Designing a minibinder against a bacterial pyrophosphokinase

A tryptophan in a loop near the start of the target chain gave this site its most distinctive feature, a broad aromatic ring beside a set of largely nonpolar strand residues. The target was 2-amino-4-hydroxy-6-hydroxymethyldihydropteridine pyrophosphokinase, a folate pathway enzyme, from Gammaproteobacteria. Nothing was measured in a laboratory: the structures were computed, and each effect was judged from the modelled interface.

Target sequence: MVRSHWLPAYIGVGSNLDSPQVQVESGMAAIAELPKTRMILRSSLYISKPLGPADQPDFINAVVATLTQLDPLKLLEYLQNIECRHGRERSEKWGPRTLDLDLLAVAGKVFNESHLTLPHPGIAERNFVLLPWQDVAPYFVVPKLGAVKDLAEKVSVKPEIRMIV

Starting binder, 69 residues: MKPEIMGFIENHYKEFDTEEELAKAAFKKFLSDDDEEFEELYDEAKDDDGEFDLPKFFELLFEKVEERQ

Modelled complex:
């Protein structure tokens, strides 16, 4: 029996609540523990100003590059469980979620289902996705959109964003 | 771990019928043409059941590439 192939998968990791850098690091550690999935590279952390009203804290974002044998829907389910655990651990008062995990792409797959869109919508407009993604996979060609490095070169300079190291 | 190695995987995973062929192509690209050295690394990347573990192979390959810098 032919076993499932390993495919590259990219996950955006973000937080703007409750020590966001700690939340992002915890999210990446949780991704590294997923079944049938290996984290290969992780980006630097980036800090950016929020879009919209300025009453939000700054965001911390990163991207991880993995190899996975999971199908995209199952991988998404695991990512959603990680998000829930971070919200529940933080919330005796049912507070907001402190961690966002976005499944950005799984190889060249294109999905347009109600529960999963691949590549993730809005990639081309988000510098806090493209800059860290460029750290780990500048030559990956996002289906229908182009290479990450080319997208990162063209993306808006707003919001203000910088690498934290 | 270098983005070039991740780029190799992304660009070539469909070109080969097996993960072993992909691994050998990567070994040749980044390290050497030495078949015995490849077989040693390939065998080291097998799990306890004898199944080849592609992510482990790339981890080992990256370590050897760094050692030769």

The tryptophan was target W6, and L54 and P55 of the binder's fourth helix rested against it. The binder's first helix faced target P8, Y10, I40 and the loop around F140. Each candidate carried one or two binder substitutions and was compared with the template, meaning the best design up to that point.

The first candidate, M6E + E19H, was predicted to destabilize the complex severely. Binder M6 had nestled among target Y10, I40 and A65, while binder E19 had hydrogen-bonded to the backbone of target W6. The candidate had no reliable pose. Burying a carboxylate among nonpolar groups is costly and was a plausible cause, although the two substitutions could not be separated.

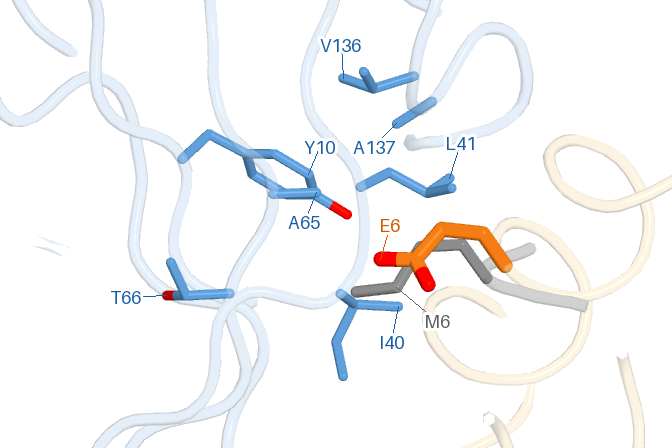
M6E near target Y10, I40 and A65, with the old side chain in gray, the new one in orange and target residues in blue. Here and below, any dashes link polar atoms that lie close in one sampled model; the text counts only contacts that most of the models share.

With M6V + E19L, predicted affinity was lower, and again the binder could not be placed with confidence. Valine kept binder position 6 nonpolar, but it is shorter than methionine and may not have reached as far toward target I40 and A65. Leucine at position 19 had no polar group to offer the target backbone.

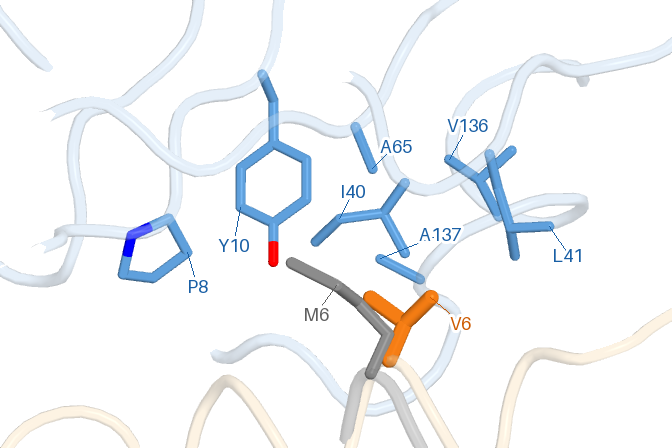
M6V with target Y10, I40 and A65.

M1F + E10K gave a large predicted loss. Binder M1 had made no lasting contact, whereas binder E10 had lain against target P8, Y10 and F140, hydrogen-bonding to Y10 and to the F140 backbone. No dependable pose emerged. Lysine reverses the charge and cannot accept hydrogen bonds, which made it the likelier, though unproven, culprit.

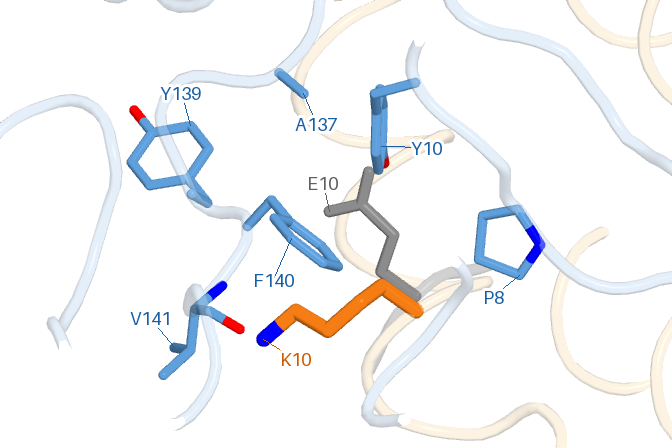
E10K with target P8, Y10 and F140.

K56I left predicted affinity essentially unchanged. Lysine and isoleucine alike only grazed target R38, so this position in the binder's fourth helix seemed to contribute little. The starting design remained the template.

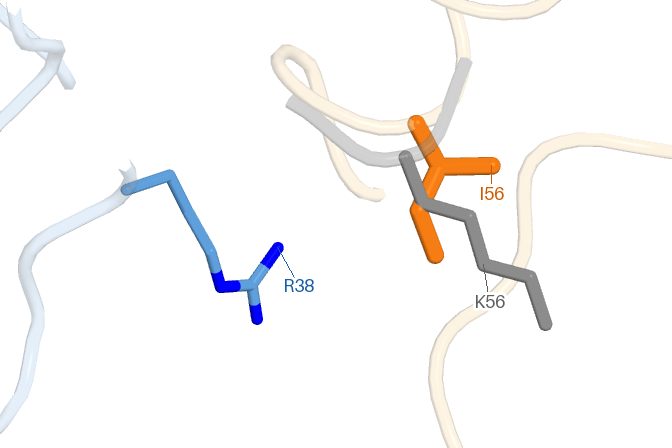
K56I beside target R38.

The pair M6A + P55S was expected to reduce affinity sharply. Binder P55 had fitted against target W6, R38 and L67, so these substitutions trimmed nonpolar surface from two separate parts of the interface. The model found no convincing pose, perhaps because alanine and serine left both areas poorly filled.

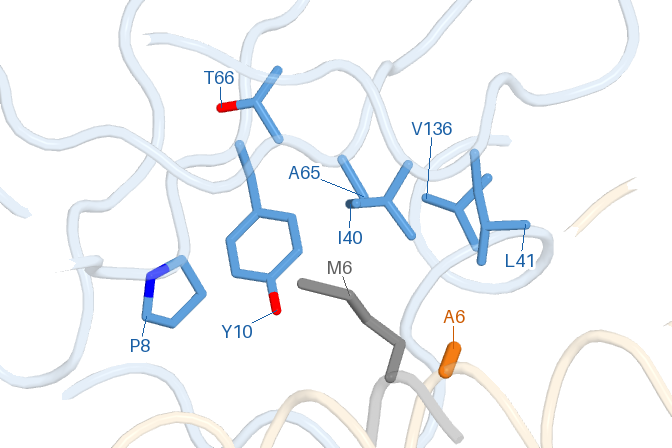
M6A with target Y10, I40 and A65.

E10D + E19Q was predicted to stabilize the complex. The shorter aspartate at binder position 10 kept the packing and the hydrogen bond to target Y10, but gave up the bond to the F140 backbone. Binder Q19 still bonded to the target W6 backbone and also touched H5. Elsewhere, binder P3 met target L41, binder I9 met target P8, and binder Y13 bonded to the target G108 backbone. The first helix may have seated better, though neither substitution could be credited alone. This candidate became the template.

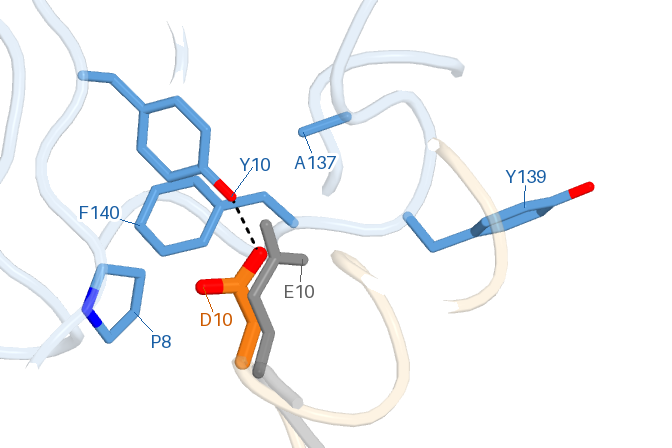
E10D with target P8, Y10 and F140.

For F62M, predicted affinity was much higher. In the binder's fourth helix, phenylalanine had touched target I40, and methionine reached both I40 and L41. Binder M6 picked up target L41 and A65, and binder Y13 picked up target P8, while the contacts just gained by binder P3, I9 and Y13 disappeared. A flexible chain probably followed these branched target residues better than a rigid ring could. M62 was carried forward.

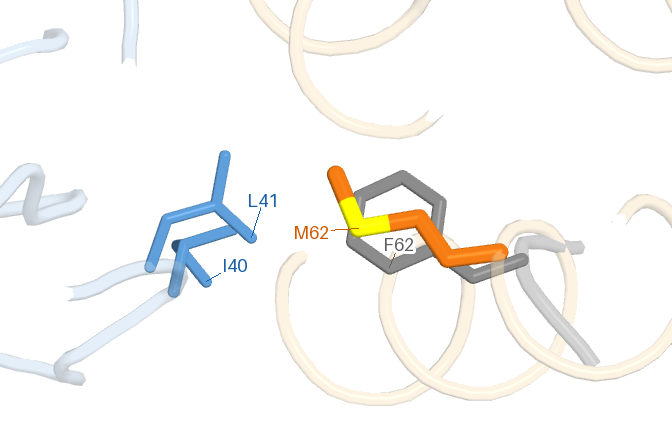
F62M against target I40 and L41.

T18V was predicted to bind far more weakly. Binder T18 had only brushed target V2, yet the candidate had no trustworthy pose, so the contacts did not explain the result. A threonine just ahead of a helix often caps it with its hydroxyl, and valine may have removed such support from the binder's second helix.

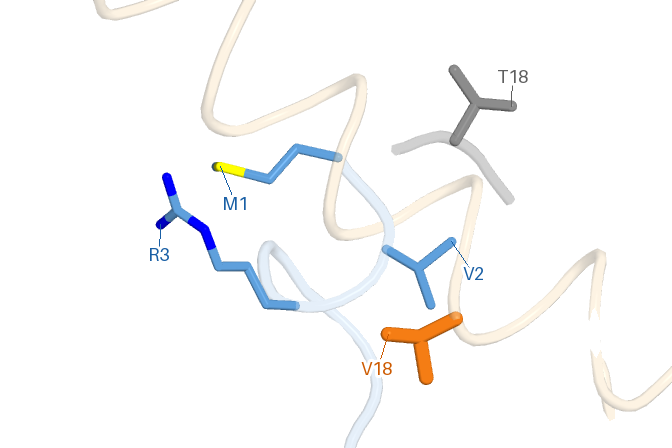
T18V laid onto the earlier design's pose, near target M1, V2 and R3.

Next came Y13H + L22Y, a large predicted loss. Binder Y13, in a loop, had spread across target L7, P8 and A107, and the smaller, more polar histidine retained only L7. Binder position 22 had no persistent target contact with either side chain. Reduced nonpolar coverage could explain the loss, but tyrosine at 22 might also have disturbed the binder's fold.

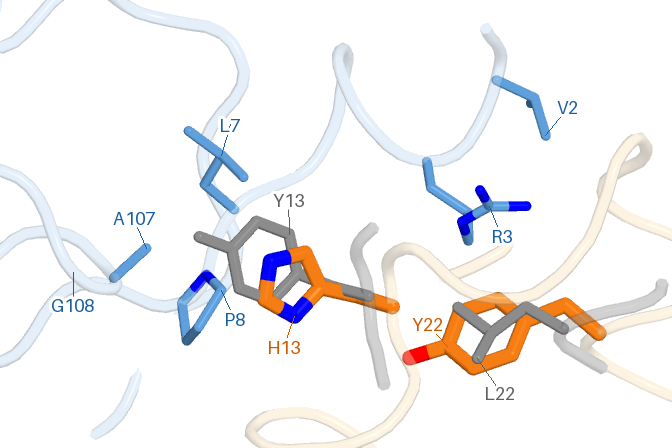
Y13H + L22Y, with target L7, P8 and A107 among the residues drawn.

E4I was predicted to destabilize the complex greatly. Binder E4, early in the first helix, had leaned on target Y139, and with isoleucine the pose became uncertain. That contact alone hardly accounted for so large an effect. Glutamate suits the first turn of a helix and tolerates solvent, so a branched, nonpolar replacement may have cost local stability.

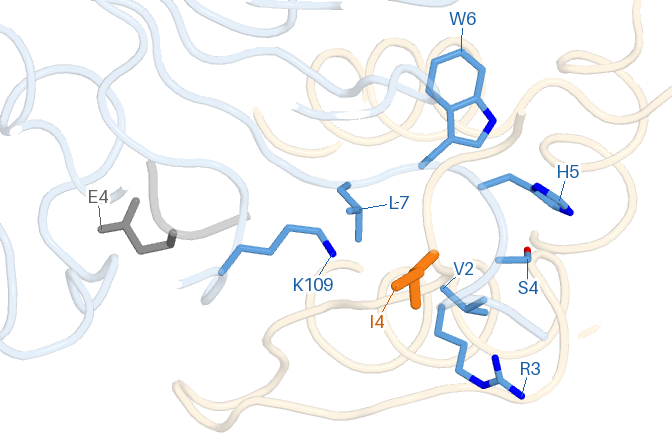
E4I laid onto the earlier design's pose, with target residues V2 through L7 and K109.

Q19D + E59L was expected to enhance affinity. In the current template, binder Q19 had only skimmed target W6, whereas D19 formed a salt bridge with target R3. Binder position 59 traded a salt bridge with target R38 for leucine packing on target I40. Both new contacts were chemically well matched, and either could have produced the gain. The two substitutions entered the template together.

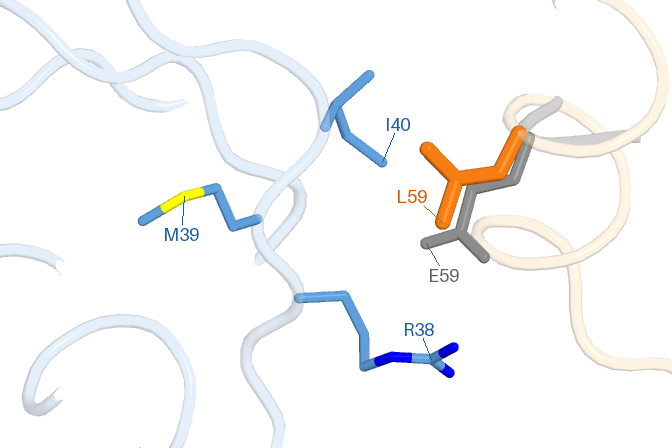
E59L with target R38, M39 and I40.

With D17Y, the binder was predicted to bind much more weakly. Binder D17 had lightly touched target M1, V2 and R3. The tyrosine found no stable contact, and the pose shifted. The aspartate may have shaped its own loop or complemented the positive charge at the start of the target chain, but such faint contacts left the cause open.

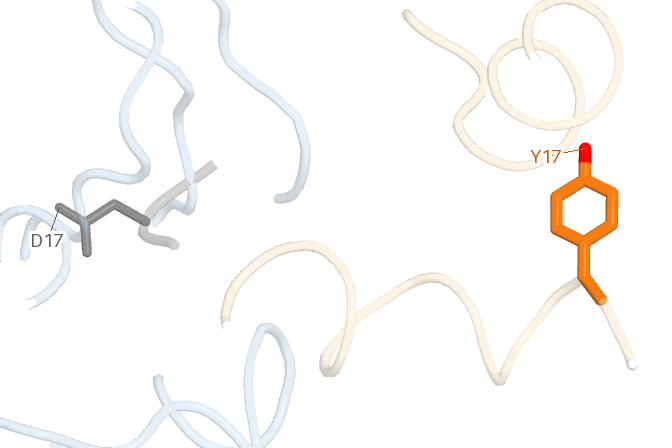
D17Y with the old binder laid onto the new pose, where no target residue was close enough to draw.

P55G produced a predicted loss. Proline had packed firmly against target W6, R38 and L67, and glycine made only glancing contact with these and I40. Binder D53, F58 and L59 gained contacts with target W6, L67 and R38, respectively, while binder M6 lost target L41. The neighbors apparently could not make up for the proline ring's surface and rigidity.

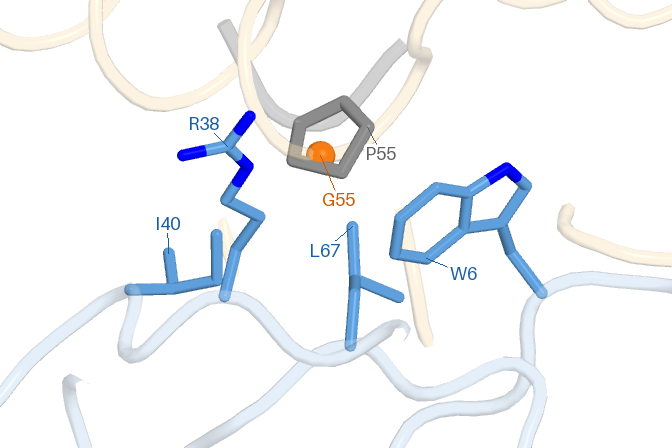
P55G with target W6, R38, I40 and L67.

Under I9V + D10A, predicted affinity was far lower. Binder I9 had rested on target P8, which valine scarcely reached. Binder A10 still packed on target P8, Y10 and F140 but could not hydrogen-bond to Y10. New contacts appeared, including binder P3 with target V136 and a bond from binder N11 to the target Y139 backbone. These seemingly did not offset the looser packing and the missing bond.

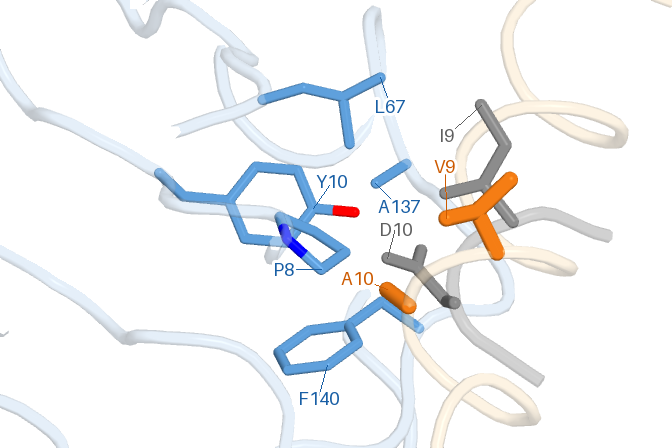
I9V + D10A with target P8, Y10, L67 and F140.

E4W + D10V was expected to reduce affinity greatly. Binder W4 lost the glutamate's contact with target Y139, and binder V10 touched target P8 and F140 but no longer engaged Y10. Binder M6 gained target P8, while binder Y13 lost it and binder M62 lost target L41. Both positions had figured in earlier predicted losses, so either substitution could have been responsible.

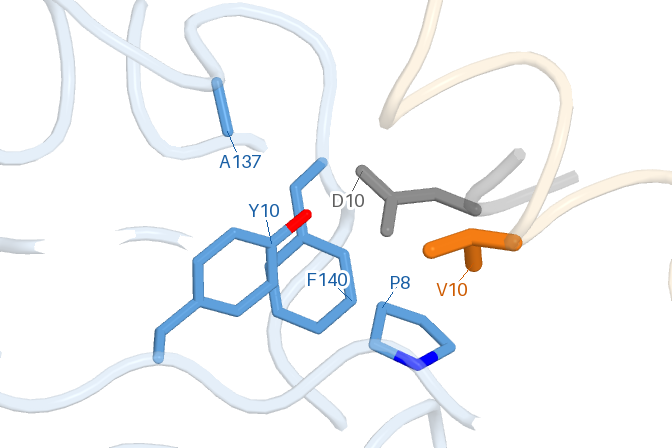
D10V with target P8, Y10 and F140.

D19W + D53W was predicted to bind more weakly. Binder W19 lay against target R3, H5 and W6 and bonded to the S4 backbone, while binder W53 lay against target W6 and R38. The aspartates, however, had formed salt bridges with target R3 and R38, and both were gone. Added aromatic contact appeared to be a poor exchange for charge pairing.

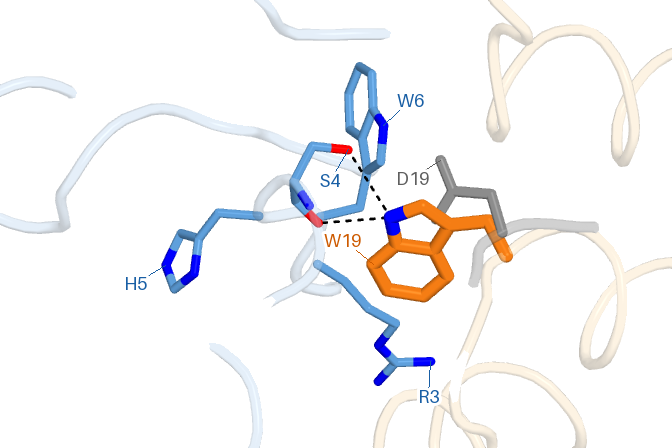
D19W with target R3, S4, H5 and W6.

The best design overall was the template established by Q19D + E59L. It differed from the start by E10D + E19D + E59L + F62M, had a confidently modelled interface, and was predicted to bind much more tightly.

Final binder: MKPEIMGFIDNHYKEFDTDEELAKAAFKKFLSDDDEEFEELYDEAKDDDGEFDLPKFFLLLMEKVEERQ

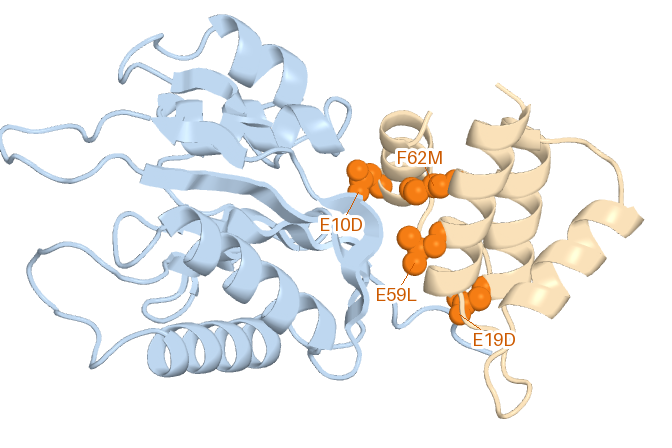
The whole final complex, with the target in pale blue, the binder in pale orange and the side chains that differ from the start as orange spheres.

Taken together, the predictions favored flexible or aliphatic side chains over the target's strands. Binder M6 covered target Y10, I40, L41 and A65, binder M62 covered I40 and L41, and binder L59 added to the packing on I40. Binder P55 supplied a compact ring against target W6, R38 and L67, while binder I9 and Y13 covered target P8, with the tyrosine extending to L7 and A107. The clearest single-substitution evidence supported methionine at 62 and proline at 55, since the other packing positions had changed only in pairs.

Around this nonpolar center, the predictions favored short acidic side chains: binder D10 to hydrogen-bond with target Y10, and binder D19 and D53 to pair with target R3 and R38. They also favored keeping binder E4, D17 and T18 despite their modest contacts. The changes to avoid, as far as these models could tell, were shrinking the packing residues, placing a charge at binder position 6, removing the hydrogen-bond acceptor at position 10, and replacing the arginines' acidic partners at 19 and 53 with bulky aromatics.